Changing a nanobody against an acyl carrier protein

The starting design is a 126-residue nanobody (VHH), modelled against a patch of helices and loops on its target, an acyl carrier protein from an uncultured Ruegeria species.

Target sequence: MQLSDPKQKDKHAFAATPINKRNEKRTMTETMTHPTAEEIALFMRHELARQLNVNQAEIDQDTPFVDLGMSSRDAVTLVGQLEDKFCVHIEASAAWDHPTIKDMSAHLLSLVNSR

Starting nanobody: QVQLVESGGGLVQAGGSLRLSCAASGNISSRSITGWYRQTPGSQRELVATIFINRDTNAGNTNYVDSVKGRFTISGDNAKNTVYLQMSSLKPEDTAVYYCNLYLFGSDPSDDGDYWGQGTQVTVSS

Backbone model:
Amino acid sequence: MQLSDPKQKDKHAFAATPINKRNEKRTMTETMTHPTAEEIALFMRHELARQLNVNQAEIDQDTPFVDLGMSSRDAVTLVGQLEDKFCVHIEASAAWDHPTIKDMSAHLLSLVNSR
Amino acid sequence: QVQLVESGGGLVQAGGSLRLSCAASGNISSRSITGWYRQTPGSQRELVATIFINRDTNAGNTNYVDSVKGRFTISGDNAKNTVYLQMSSLKPEDTAVYYCNLYLFGSDPSDDGDYWGQGTQVTVSS
């Protein structure tokens, strides 16, 4: 059996990590299978603060991502982190369709509840 | 691979209009994000507007920063692989070099592309 990955069968959009595998796959981050919208929002705020190198207190749940200065690359990165953390598939356009932490948290909760 | 050509900049009086174009050449994937950014000397480049394009569904979702809402419109012409920024009611504070950014989704994230144009100057005189 190829140990490389349980999902080696196909490289869908979520074969997220081109690079792979091993060291990156051993992340220290626990997945969260039954989050509340608040827990999702806190995770996003933390990750956005880190990616954008800004203080978490400067990130409001109602501020559009574009007003935070988030680039297209930043948005793609955030979506991938959300998929990994919450074990869901998220469409590529999500950060544009749900353009605030509040909107994206509600969307993610609906995805988690329907898996 | 992919080259971007911005055009449409120039000098215009306050209250006037300009249309910027960002034409992409090369292999353009079915899903992409185009962003317009602007920069003044001594400041960081700031985002102005984005359009997410899905050529399979003809979707074109747009977003704008507050300072340009109601005055700027971003749109795409998929047949020409060109994205436009229509700027109306221009103000002197809109004076900047405007840059086009194109992010292309590949079949695998490692195949994504992130391309920038060289910029076009917009100068709004009072």

All structures and binding effects here are computed predictions, not experimental findings. Residues are numbered sequentially along each chain, without an antibody numbering scheme.

The binder's Ile33 (CDR1) and Phe52 (CDR2) rest against target Trp96, while its Asn63 hydrogen-bonds to that residue's backbone and its Asn61 to target Asp97. In CDR3, Tyr103 and Phe105 meet target Val76, and Asp114 pairs with target Arg73. From the framework, Leu47 and Val65 contact target Val66, and Asp66 lies near the similarly charged target Asp67. Each mutant is made from, and compared with, the best design so far, called the incumbent.

1. Binder Thr50, in CDR2, only grazes target Trp96. Does binding survive Thr50Gln intact? Result: No, it is predicted to weaken, and the starting design remains the incumbent. The mutant cannot be placed reliably on the target, so its contacts are unknown. Glutamine is longer and more flexible than threonine and may not fit beside the tryptophan.

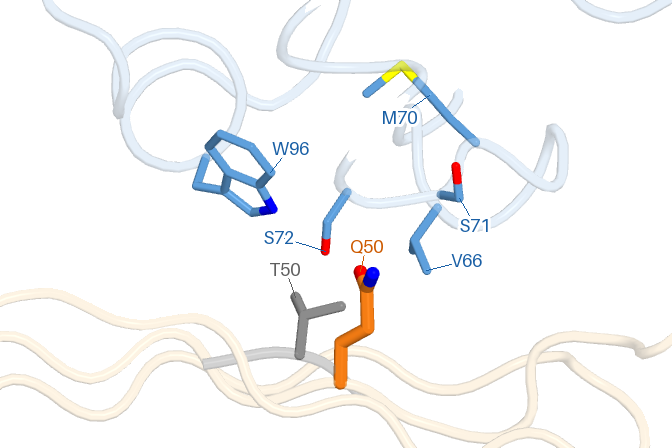
Thr50Gln near target Val66, Met70, Ser72 and Trp96, with the old side chain gray, the new one orange and target residues blue. These views use one predicted model apiece and draw its polar contacts as dashes; the text goes by what most predictions agree on, which may be fewer bonds.

2. Binder Arg31, in CDR1, brushes target Ala92, while binder Asp114 lies against target Arg73 and forms a salt bridge with it. Arg31Val + Asp114Gln: keep or toss, binding-wise? Result: Toss; predicted binding worsens. No dependable pose emerges. Neutral glutamine cannot preserve the charge pair, which is a plausible cause, but this mutant does not separate the two changes.

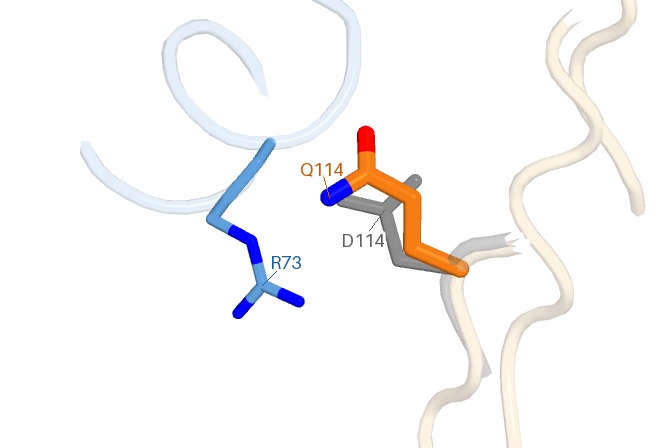
Asp114Gln beside target Arg73, with the mutant laid onto the earlier design's pose.

3. Binder Ile33 sits against target Ser72 and Trp96. Which bin does Ile33Leu belong in: stronger binder, weaker binder, or no change? Result: Weaker binder, by prediction, so isoleucine stays. The mutant's position on the target is uncertain. Leucine has the same size and similar hydrophobicity but branches farther from the backbone, which suggests that this spot is sensitive to shape.

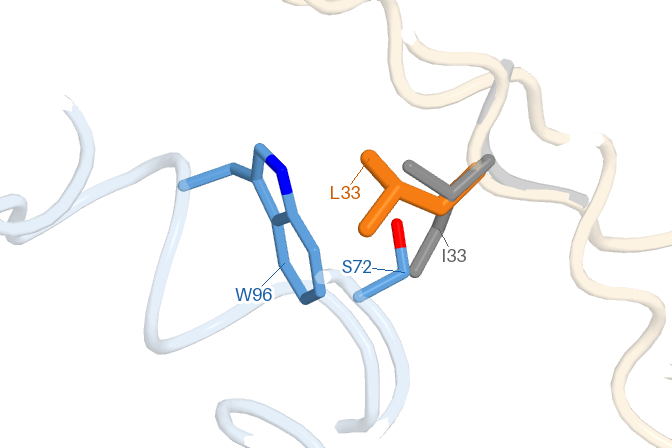
Ile33Leu with target Ser72 and Trp96, superimposed on the earlier pose.

4. Binder Arg31 and Thr50 make only glancing contact with target Ala92 and Trp96, respectively. Briefly: Arg31Tyr + Thr50Ala and binding? Result: The pair is predicted to impair it and is dropped. There is no trustworthy model of the complex. A bulky ring at 31 or the loss of threonine's hydroxyl and methyl groups at 50 could be responsible, as could both.

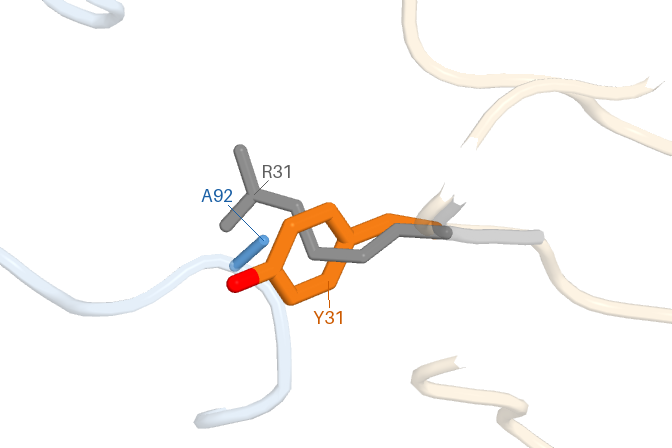
Arg31Tyr near target Ala92, overlaid on the earlier pose.

5. Binder Arg31 skims target Ala92, and Ser107, in CDR3, has no lasting contact with the target. What is the effect of Arg31Leu + Ser107Asp on binding? Result: Positive, as computed, and this mutant becomes the incumbent. Leu31 still only skims Ala92, and Asp107 finds no steady partner. The binder shifts, however, and its Asp66 gains a backbone hydrogen bond to target Asp67. The benefit may come from that repositioning or from a more negative overall charge, and neither change can be credited alone.

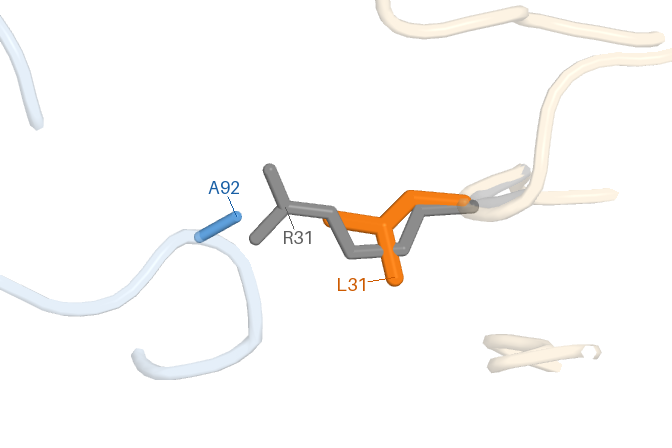
Arg31Leu near target Ala92, with the old binder laid onto the new pose.

6. Binder Ile33 contacts target Ser72 and Trp96, while binder Tyr103 lies across target Ser72, Arg73 and Val76. Does binding survive Ile33Tyr + Tyr103Val intact? Result: No, it is predicted to weaken greatly, and the incumbent stands. No convincing pose is found. Enlarging one side chain may crowd Trp96 and shrinking the other may leave a gap over the helix, but their separate costs are unknown.

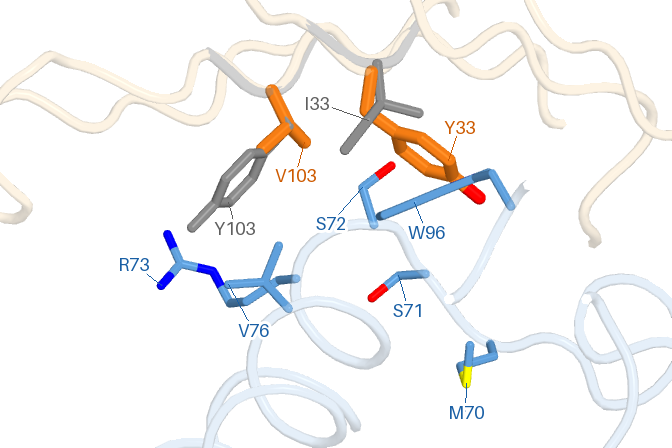
Ile33Tyr + Tyr103Val on the earlier pose, with target residues including Ser72, Arg73, Val76 and Trp96.

7. Binder Ile33 offers a nonpolar surface to target Ser72 and Trp96. Ile33His: keep or toss, binding-wise? Result: Toss; modelled binding worsens sharply. The new contacts cannot be established. A flat, polar ring is probably a poor substitute for a branched hydrocarbon, and together with the leucine result this points to a need for isoleucine's particular shape.

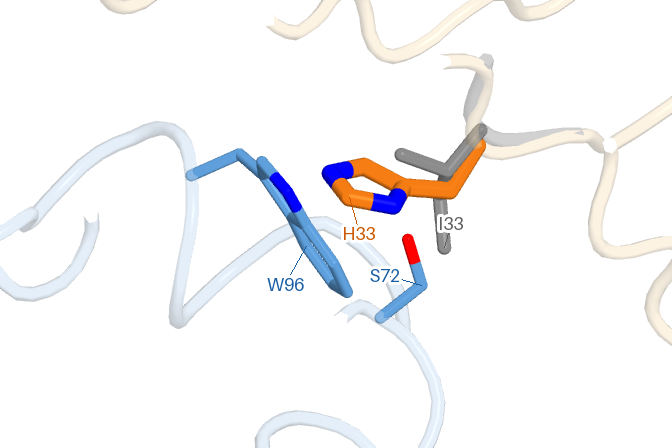
Ile33His with target Ser72 and Trp96, placed on the earlier pose.

8. Binder Asn54, in CDR2, makes no consistent contact with the target. Where does Asn54Asp sort: stronger binder, weaker binder, or no change? Result: A much stronger predicted binder, and the new incumbent. Asp54 has no consistent contact either, but the pose moves. Binder Thr50 now packs against target Trp96, binder Asp66 loses its close like-charge approach to target Asp67, and binder Asn61 gives up a hydrogen bond to the Trp96 backbone. The added negative charge may act indirectly through the binder's seating; contacts at position 54 do not explain the gain.

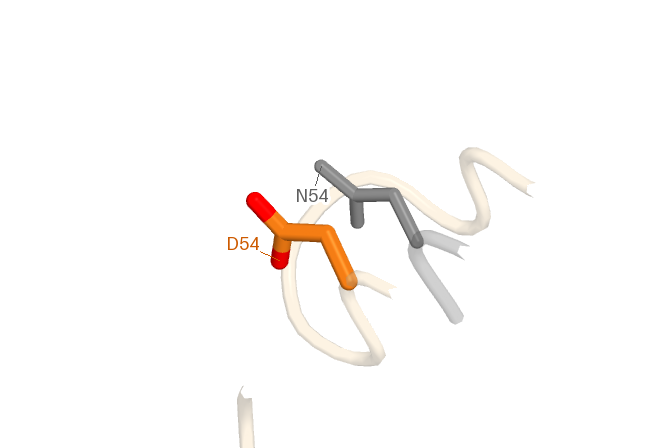
Asn54Asp, with no target residue close enough to be drawn.

9. Binder Asp114 holds target Arg73 through both packing and a salt bridge. Briefly: Asp114Ile and binding? Result: It severely impairs predicted binding, so aspartate is retained. The mutant has no reliable placement. Isoleucine offers the positively charged arginine neither an opposite charge nor a side-chain hydrogen bond. Made alone, this change supports the inference from mutant 2 that the salt bridge matters.

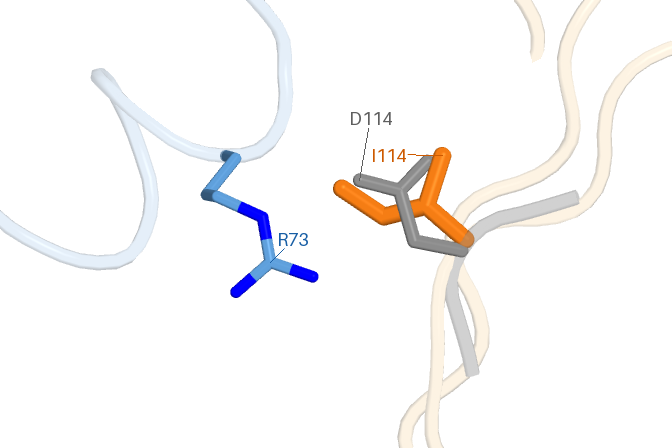
Asp114Ile beside target Arg73, superimposed on the earlier pose.

10. In the incumbent, binder Asp107 lightly touches target Lys11 and His12. What is the effect of Asp107Tyr on binding? Result: Negative, by a large predicted margin, and the change is discarded. Tyr107 has no steady target contact, and the pose shifts. Binder Tyr37 gains a hydrogen bond to the backbone of target Ser72, but binder Thr50 loses its packing on target Trp96, and binder Asp66 again approaches the like charge of target Asp67. Aspartate at 107 may help maintain the incumbent's seating, perhaps through a loose attraction to Lys11.

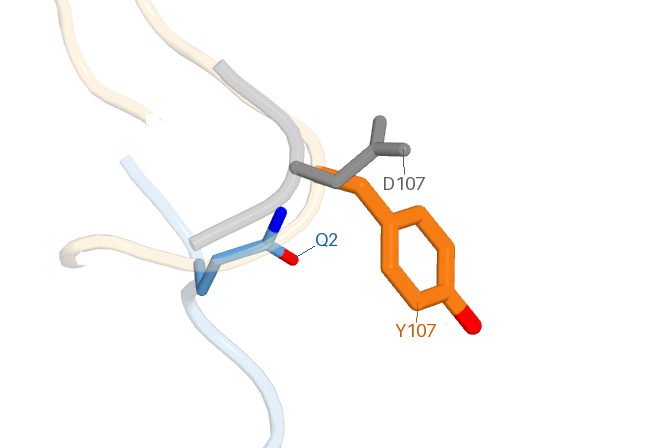
Asp107Tyr, shown with target Gln2.

11. Binder Leu31 just reaches target Ala92. Does binding survive Leu31Met intact? Result: Yes, predicted binding is about the same, and the incumbent keeps leucine. The pose shifts and Met31 settles against Ala92. The fuller contact brings no clear benefit, suggesting that closer packing at this position contributes little.

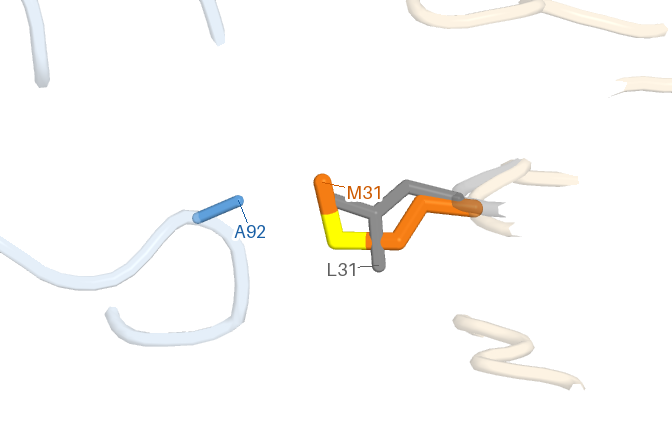
Leu31Met next to target Ala92.

12. Binder Phe105, in CDR3, rests on target Val76 and Ala92. Phe105Leu: keep or toss, binding-wise? Result: Keep; predicted binding improves, making this mutant the incumbent. Leu105 touches both residues only lightly, so added contact does not account for the gain. A smaller aliphatic side chain may sit more easily than a rigid ring beside these small nonpolar residues.

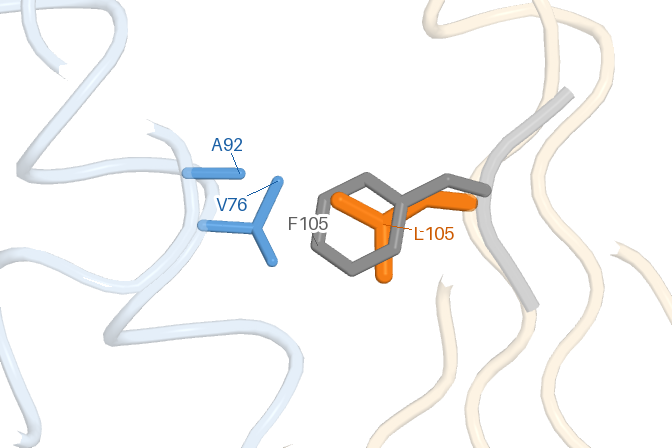
Phe105Leu with target Val76 and Ala92.

13. Binder Leu31 grazes target Ala92, and binder Phe52 covers target Ala92, Ser93 and Trp96. Which bin takes Leu31Ser + Phe52Met: stronger binder, weaker binder, or no change? Result: A much weaker binder, as modelled, and neither change is carried forward. The complex is too uncertain to show new contacts. Losing the aromatic ring beside Trp96 is a reasonable suspect, although a small polar serine at 31 could also contribute.

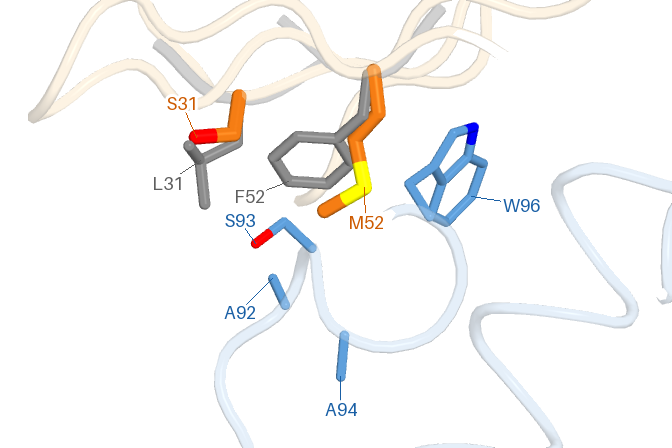
Leu31Ser + Phe52Met on the earlier pose, with target Ala92, Ser93, Ala94 and Trp96.

14. Binder Tyr103 spans target Ser72, Arg73 and Val76 along a helix. Briefly: Tyr103His and binding? Result: It is predicted to impair it greatly, so tyrosine stays. No well-defined pose results. Histidine keeps an aromatic ring, but a smaller and more polar one, which probably covers this stretch of helix less well.

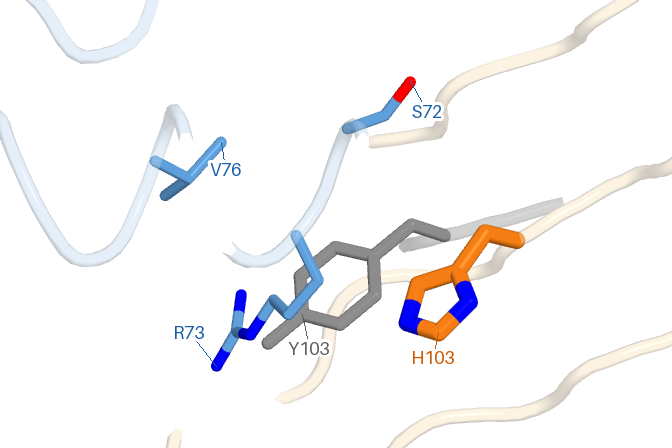
Tyr103His with target Ser72, Arg73 and Val76, overlaid on the earlier pose.

15. The same binder residue, Tyr103, presents an uncharged side chain to target Ser72, Arg73 and Val76. What is the effect of Tyr103Arg on binding? Result: Negative, strongly so in the prediction, and the incumbent is unchanged. The mutant cannot be positioned with confidence. Arginine might be repelled by target Arg73, but since histidine also fares badly, loss of tyrosine's broad ring is the likelier common cause.

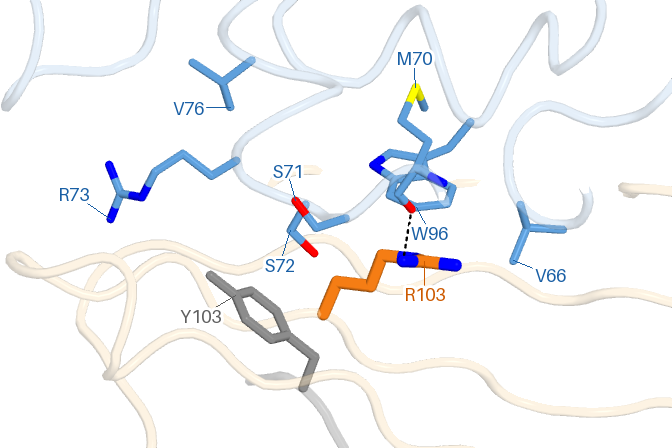
Tyr103Arg on the earlier pose, with target residues including Ser72, Arg73, Val76 and Trp96.

16. Binder Leu105 makes faint contact with target Val76 and Ala92. Does binding survive Leu105Ile intact? Result: Yes, computed binding is roughly unchanged, and leucine remains. Ile105 packs against Val76 but no longer makes steady contact with Ala92. Unlike position 33, this site seems to accept either branching pattern.

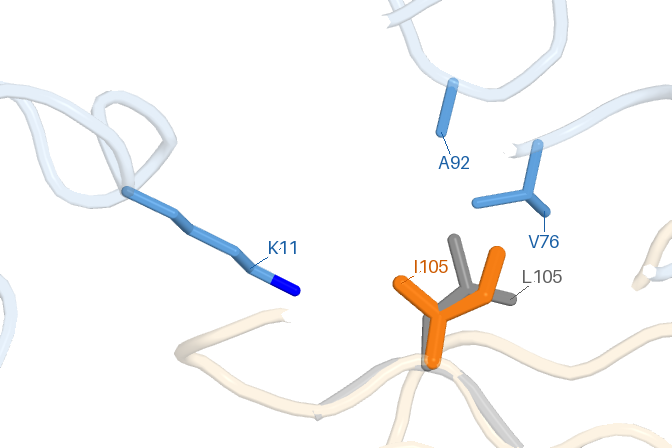
Leu105Ile with target Lys11, Val76 and Ala92, with the old binder laid onto the new pose.

The best design overall is mutant 12, which carries Arg31Leu + Asn54Asp + Phe105Leu + Ser107Asp. It is predicted to bind far better than the starting design, and its interface is modelled with confidence.

Final nanobody: QVQLVESGGGLVQAGGSLRLSCAASGNISSLSITGWYRQTPGSQRELVATIFIDRDTNAGNTNYVDSVKGRFTISGDNAKNTVYLQMSSLKPEDTAVYYCNLYLLGDDPSDDGDYWGQGTQVTVSS

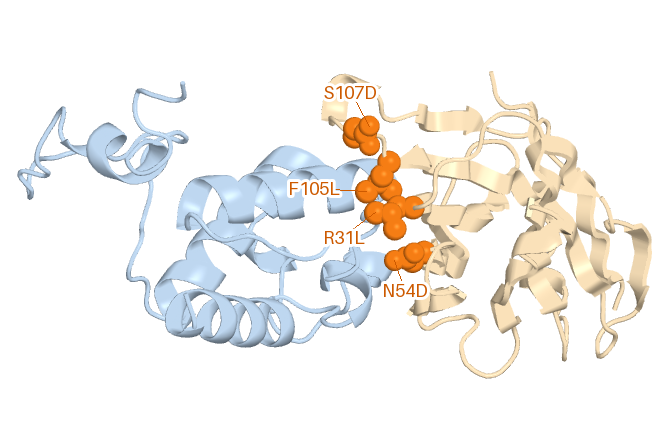
The whole final complex, with the target pale blue, the binder pale orange and the side chains that differ from the start as orange spheres.

The predictions favor a binder that preserves its packing around target Trp96 and the helix bearing Ser72, Arg73 and Val76. Single changes support isoleucine at binder position 33, tyrosine at 103 and a negatively charged aspartate at 114, opposite Arg73. They also favor compact threonine over glutamine at 50, where it both packs against and hydrogen-bonds to Trp96 in the final model. The ring of binder Phe52 looks worth keeping, although it is changed only as part of a pair. The framework adds contacts that no mutant tests directly: Leu47, Asn63 and Val65 pack against target Val66, while Asn61, Asn63 and Asp66 hydrogen-bond to target Asp97, Trp96 and Asp67, respectively.

Around that core, the predictions favor aspartate at binder positions 54 and 107, despite little or no direct contact, and leucine or isoleucine at 105. Leucine and methionine serve about equally at 31. The changes to avoid are reshaping Ile33, lengthening Thr50, putting a smaller or positively charged side chain at 103, and trading the charge at 107 or 114 for a bulky uncharged group. More contact at a single residue is not enough to expect tighter binding.